# Nanobody variants against a carboxymuconolactone decarboxylase-like protein

The target is a carboxymuconolactone decarboxylase-like domain-containing protein from Alphaproteobacteria.

Target sequence: MAESPRDKGLALFAEIYGEDMARTTREHMESNTAFGAKQTEWTIDFAFGEVWSRDGLERKMRSCAVLGMLIASRAYDEIVYHTRMGLKNGLTRQELEEIFYSAIPYAGFPAAQSAKKAMLEAFAQIDAETARSQPPPR

Starting nanobody, numbered sequentially rather than by an antibody scheme: QLQLVESGGGLVQAGGSLRLSCTASGSIEVGGWFRQGPGKEREFVAYIFMKVPFTYYADSVKGRFTISRDNAKNTLYLQMNSLKSEDTAVYYCAAKISDGRDLWDVWGKGTRVTVSS

In silico complex, binder last:
């Protein structure tokens, strides 16, 4: 049986963010009638299920392309989100620094500066979360 | 071999201020403060890059606490103002040495802060 865009999108979301997050997202989508509820459905069904799930570009490389577009659009919150997703897709912090440098001549210093701040915020978020799971000092 | 030593903890009245210090025995790239209150999980407080002008704070302390550094002394500071009873905790300094890894490399032993009403 062909896998639906919803099934592909949720499977990829689970691979990137974990089974618990994917289950919570599915449950929320199924009961959600709040303002903008369709945005989450289309993010799962279309962005993940139809675009990110495509074999024609490695997810690491797709993250580079997406970050470039978001930086040029100055979409700060999306740059934070996609920096974290890029790391999960195999980008390193050093490679993200190179994406920031690439943005300077092609998106401009102000847009690149905002991207740097968003990337540093993503790193701080990850580092804060990682510390919660480390053993305390002896 | 890197060591972190915190100081500056103590007893303070609600609404008061304290300044914590954390001295590293060597070079670090990232510094952070964490705290663990009675019966609670350890939580993030503040974050600083040592060579880039960027700081990041937990929502619960934003506007009241300020993290800073003195690179000449290999020292981090946490200025805590407008203290509340819920700020009572053991405060831990942590550091990342040089790579982009997700783990904190070194932790201090902690300094106790008690905020009385």

All structures and outcomes here are computed predictions, and none has been tested by experiment.

## The edge of CDR2 and target D127

Round 1 makes the mutation Y47->R, and the modelled interface deteriorates sharply. Binder Y47 sits on the strand leading into CDR2, where it rests against A124 and D127 of a target helix and forms a hydrogen bond with D127. With arginine, the nanobody has no reliable placement on the target, so there are no new contacts to read. A positive charge might seem a good partner for aspartate, but a long, flexible side chain probably cannot replace a flat ring lying against the helix.

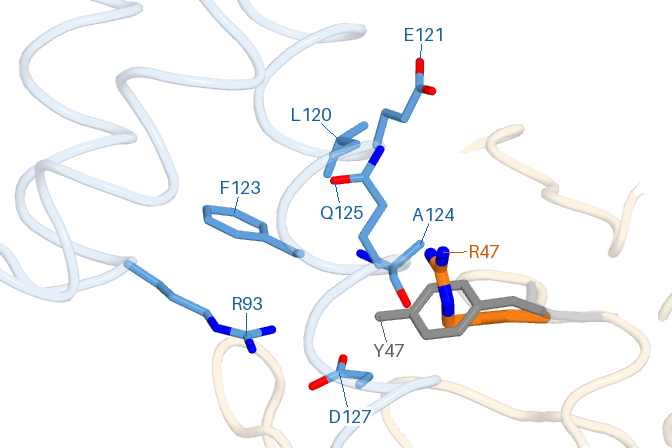
Y47->R laid onto the earlier pose, with the old side chain in gray, the new one in orange and target residues, including A124 and D127, in blue. In every panel, a dashed line is a polar contact in that particular model; the discussion ignores those that don't recur across predictions.

Round 2 tries the opposite charge, Y47->D, and the result is again a far poorer modelled interface. The tyrosine's packing and hydrogen bond give way to an uncertain pose. Aspartate is much shorter than tyrosine and would bring a negative charge close to target D127, so lost packing and repulsion are both plausible causes. The starting nanobody remains the best design so far.

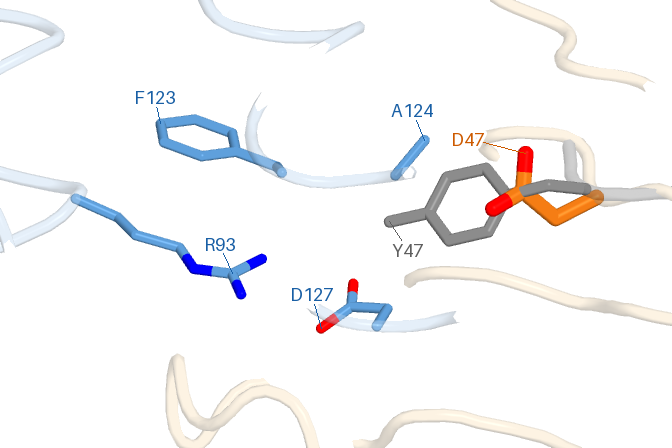
Y47->D laid onto the earlier pose, beside target R93, F123, A124 and D127.

## CDR3 and CDR2 around target F123 and L120

With D99->I in round 3, the modelled interface improves. Binder D99, in CDR3, has no consistent contact with the target. Isoleucine packs against target R93 and F123, and its backbone forms a hydrogen bond with R93. A branched hydrocarbon suits both a phenyl ring and the aliphatic stem of an arginine, which suggests that this spot rewards nonpolar packing despite the positive charge nearby. I99 is carried forward.

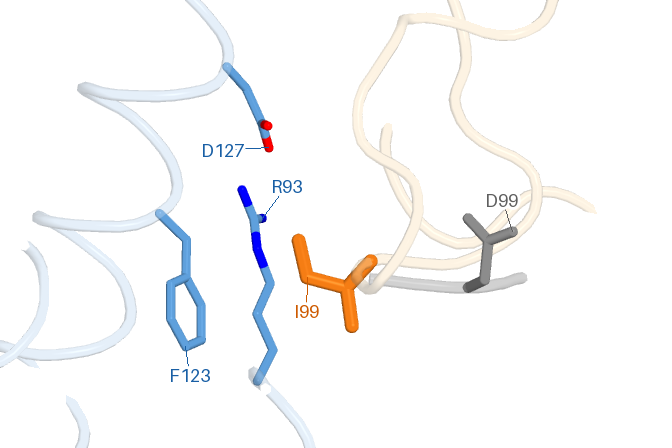
D99->I near target R93, F123 and D127, with the old binder laid onto the new pose.

Round 4 introduces F49->H in CDR2, which also improves the modelled interface. Binder F49 leans on target L120, whereas histidine keeps no steady contact with the target. Elsewhere, binder F54 gains packing against target A124, and binder I99 loses its packing against target R93. The smaller ring may let CDR2 settle differently, but the contacts do not clearly explain the gain. The best design so far now holds H49 and I99.

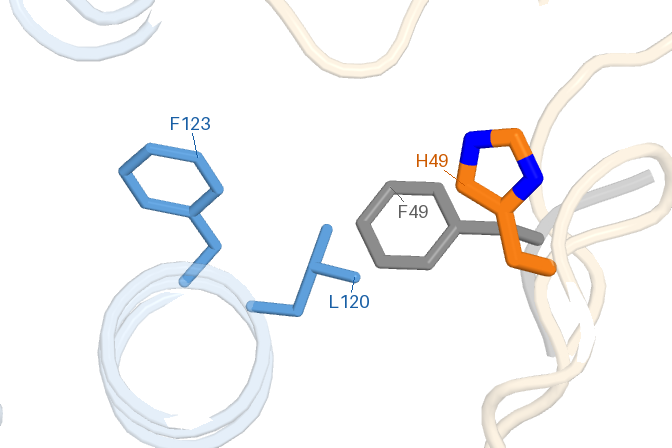
F49->H beside target L120 and F123.

## The helix face from target L120 to A128

Round 5 repeats Y47->R on this updated design, and the modelled interface deteriorates severely. Before the mutation, binder Y47 still lies against target A124 and D127 and keeps its hydrogen bond to D127. After it, the complex has no dependable arrangement. H49 and I99 evidently do not compensate for whatever arginine disrupts.

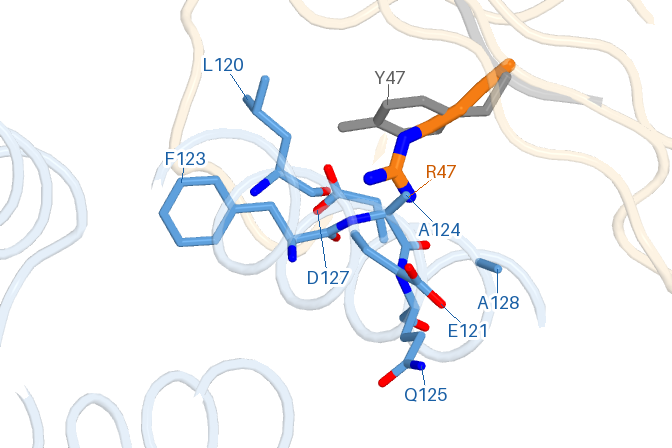
Y47->R superimposed on the earlier pose, with target residues including F123, A124, D127 and A128.

In round 6, Y56->N makes the modelled interface far worse. Binder Y56, on the strand leaving CDR2, spreads across target E121, A124 and Q125. The asparagine variant cannot be placed with confidence. Asparagine can form hydrogen bonds, but the tyrosine's role here is packing, and a small amide probably cannot cover neighbouring turns of the helix as the ring does. Y56 stays.

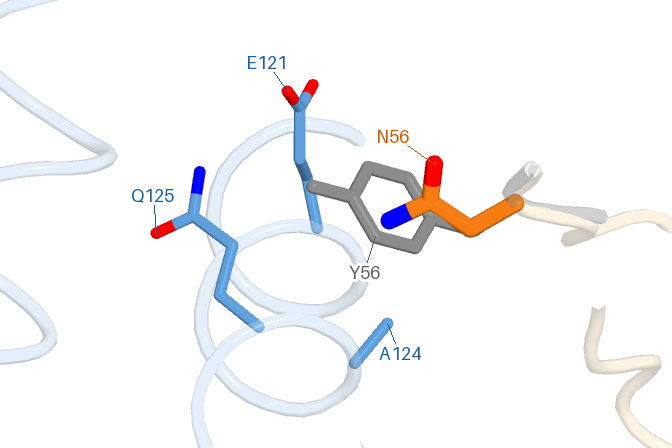
Y56->N laid onto the earlier pose, facing target E121, A124 and Q125.

A large deterioration of the modelled interface follows K96->L in round 7. Binder K96, at the base of CDR3, packs against target D127 and forms a salt bridge with it, although it also lies near the like charge of target R93. Leucine only grazes D127, and binder W104 loses its packing against target Q134. The salt bridge and the lysine's reach appear to be worth much more than any relief from repulsion, and K96 is retained.

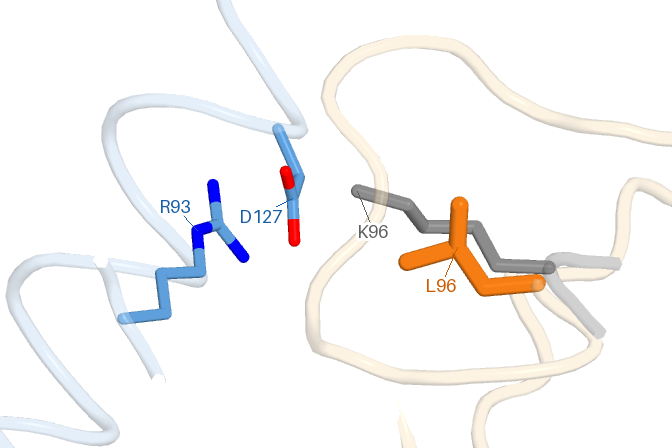
K96->L next to target R93 and D127.

Round 8 removes a side chain with Y47->G, and the modelled interface deteriorates steeply. Glycine has nothing to put in place of the ring against target A124 and D127 or the hydrogen bond to D127, and no trustworthy pose emerges. Because this mutation adds no charge, it suggests that losing the tyrosine could by itself account for the arginine and aspartate results. Glycine may also loosen the strand.

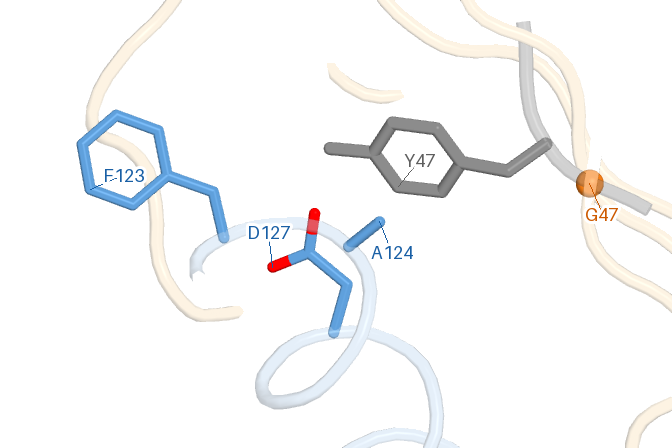
Y47->G beside target F123, A124 and D127.

Round 9 enlarges a CDR2 ring through F54->W, and the modelled interface deteriorates. Binder F54 contacts target L120, E121 and A124. Tryptophan keeps L120 and E121 but loses A124, the contact that appeared along with H49. The bulkier indole seems to fit the helix less closely, so more aromatic surface does not bring more packing. F54 remains in place.

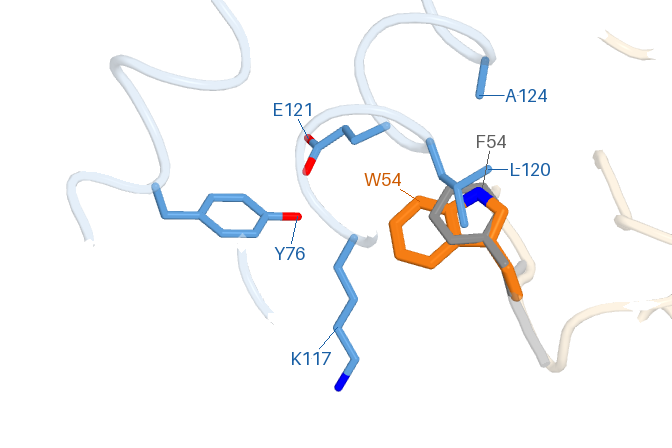
F54->W among target Y76, K117, L120, E121 and A124.

Round 10 tests Y47->F, which leaves the modelled interface far poorer. Phenylalanine keeps the ring that lies against target A124 and D127 and lacks only the hydroxyl, yet the nanobody's position becomes uncertain. This points to the hydrogen bond with D127 as an important anchor. The best design so far is still the one from round 4.

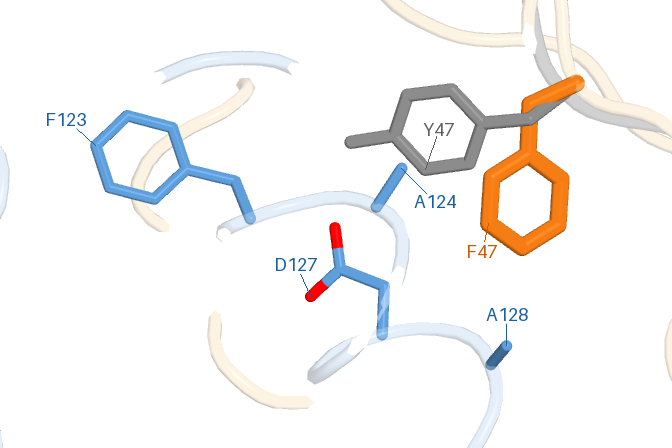
Y47->F with target F123, A124, D127 and A128.

## The target patch at R93 and E97, and neighbouring D127

In round 11, G100->Y improves the modelled interface. Binder G100, in the middle of CDR3, makes only glancing contact with target R93 at this stage. Tyrosine packs along target R93, Q94 and E97 and forms a hydrogen bond with E97, extending the interface over this second helix. Its ring can lie on the stems of these long polar side chains, while its hydroxyl suits a carboxylate.

The salt bridge between binder E41 and target R132 disappears in the same model, a loss that the new contacts apparently outweigh. Y100 is carried forward with H49 and I99.

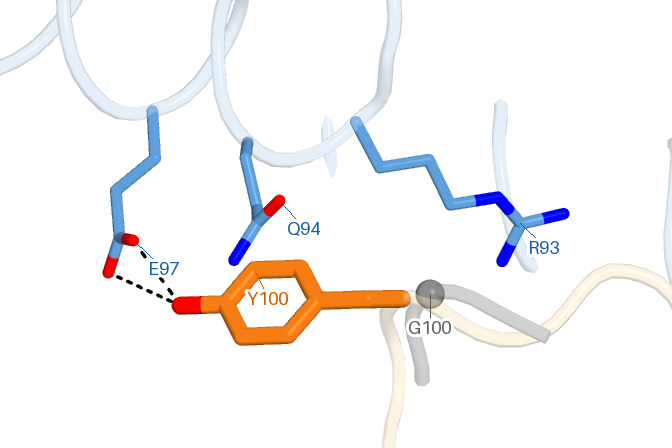
G100->Y alongside target R93, Q94 and E97.

Round 12 applies Y47->R to the design containing Y100, and the modelled interface deteriorates drastically. The tyrosine's contacts with target A124 and D127 again give way to an unresolved pose. The wider CDR3 footprint does not seem to make arginine any more acceptable at the edge of CDR2.

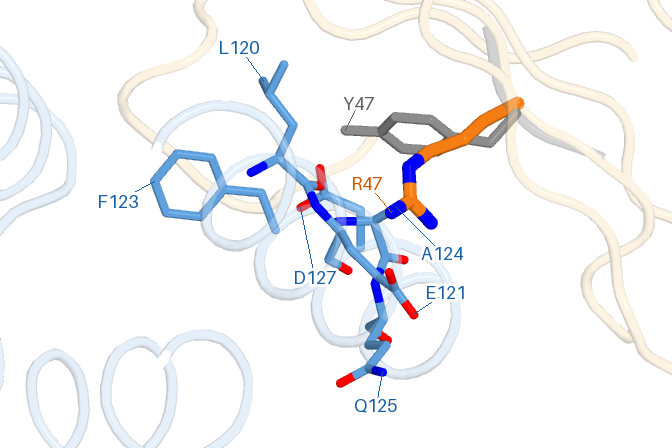
Y47->R overlaid on the earlier pose, near target L120, E121, F123, A124, Q125 and D127.

After D102->N in round 13, the modelled interface is essentially unchanged. Binder D102, in CDR3, has a salt bridge with target R93 in the starting design, but in the best design so far it only brushes target D127 and T130. Asparagine makes similarly faint contact with those residues and with R93. Neither side chain is closely engaged, which probably explains why removing the charge matters so little. D102 is kept.

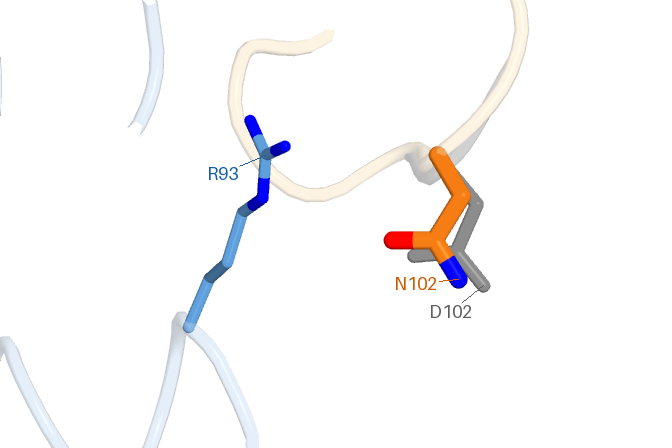
D102->N near target R93.

Round 14 returns to Y47->F, and the modelled interface deteriorates, though less severely than in round 10. This time the pose is clear enough to read. The phenyl ring packs against target A124 and D127, as tyrosine does, and also against A128, but the hydrogen bond to D127 is gone. Binder D102 gains a salt bridge with target R93, while binder F54 loses its packing against A124.

Y100 is the only sequence difference from the round 10 variant, so it may help hold the nanobody in place when the hydroxyl at position 47 is missing. Even with that support, the predictions prefer Y47.

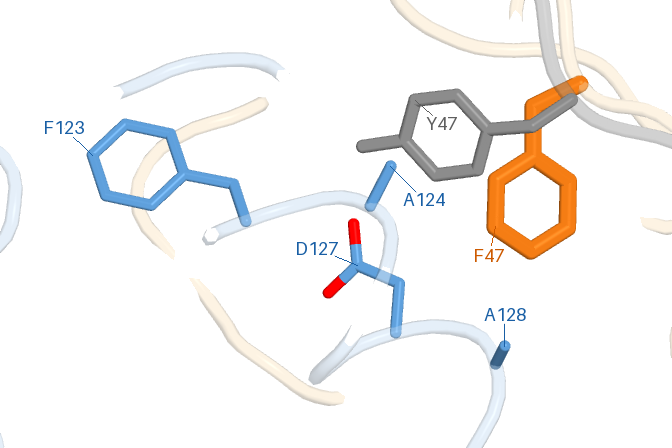
Y47->F against target F123, A124, D127 and A128.

The modelled interface deteriorates heavily with Y47->H in round 15. Histidine rests on target A124, D127 and A128 without reproducing the tyrosine's hydrogen bond, and binder W104 no longer packs against target Q134. Although histidine can donate a hydrogen bond, its shorter reach may leave the donor poorly placed for D127. It touches the same target residues as phenylalanine yet fares worse, so the size and polarity of the ring probably matter too. Y47 stays.

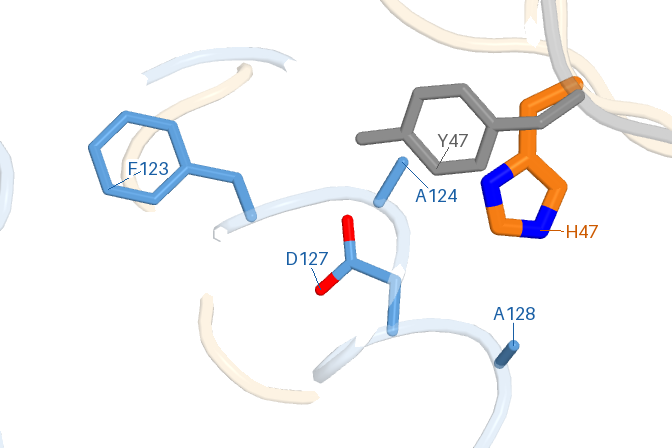
Y47->H beside target F123, A124, D127 and A128.

## CDR3 and the target loop at Q134

Round 16 makes L103->D, and the modelled interface holds about level. Binder L103, in CDR3, packs against target Q134, in the loop beyond the helix. Aspartate only skims target T130 and Q134. Trading a hydrophobic side chain for a charged one has little effect, which suggests that this position is largely exposed and that its packing contributes little. The mutation is not carried forward.

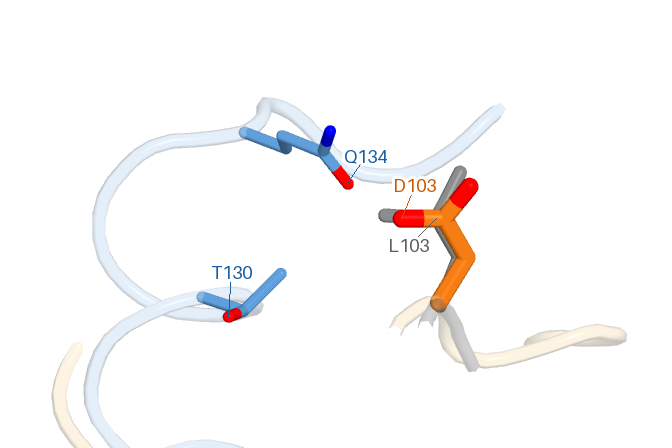
L103->D near target T130 and Q134.

## The whole interface

The best design overall is the round 11 variant, F49->H + D99->I + G100->Y. Its modelled interface is far better than that of the starting nanobody and is predicted with confidence.

Final sequence: QLQLVESGGGLVQAGGSLRLSCTASGSIEVGGWFRQGPGKEREFVAYIHMKVPFTYYADSVKGRFTISRDNAKNTLYLQMNSLKSEDTAVYYCAAKISIYRDLWDVWGKGTRVTVSS

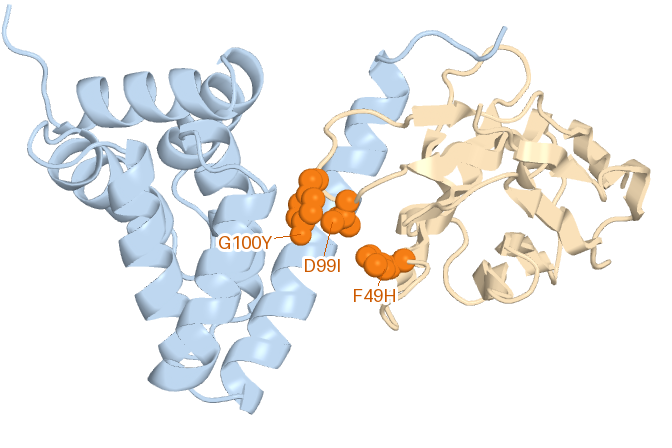
The whole final complex, with the target in pale blue, the binder in pale orange and the side chains from F49->H + D99->I + G100->Y as orange spheres.

The predictions favor a binder that lays aromatic rings along the target helix from L120 to A131 and gives target D127 well-placed polar partners. Binder position 47 calls for tyrosine, which supplies both packing and a hydrogen bond and outperforms every replacement tried. Lysine at binder position 96 adds a salt bridge to the same aspartate. Binder F54 and Y56 cover the stretch around target E121 and A124.

In CDR3, the models favor a nonpolar side chain such as isoleucine at position 99, against target F123, and tyrosine at position 100, reaching target R93, Q94 and E97. In CDR2 they prefer histidine to phenylalanine at position 49, for reasons that remain unclear. Binder F34, R42, F44, Y92, W104 and W107 engage the target from D127 through the loop to P137, but they are never mutated, so their individual importance is untested. Binder positions 102 and 103 tolerate the substitutions tried, without benefit.

The changes to avoid, according to these predictions, are replacing binder Y47 even with another aromatic residue, shrinking Y56 to a small amide, exchanging K96 for a hydrophobic residue like leucine, and enlarging F54 to tryptophan.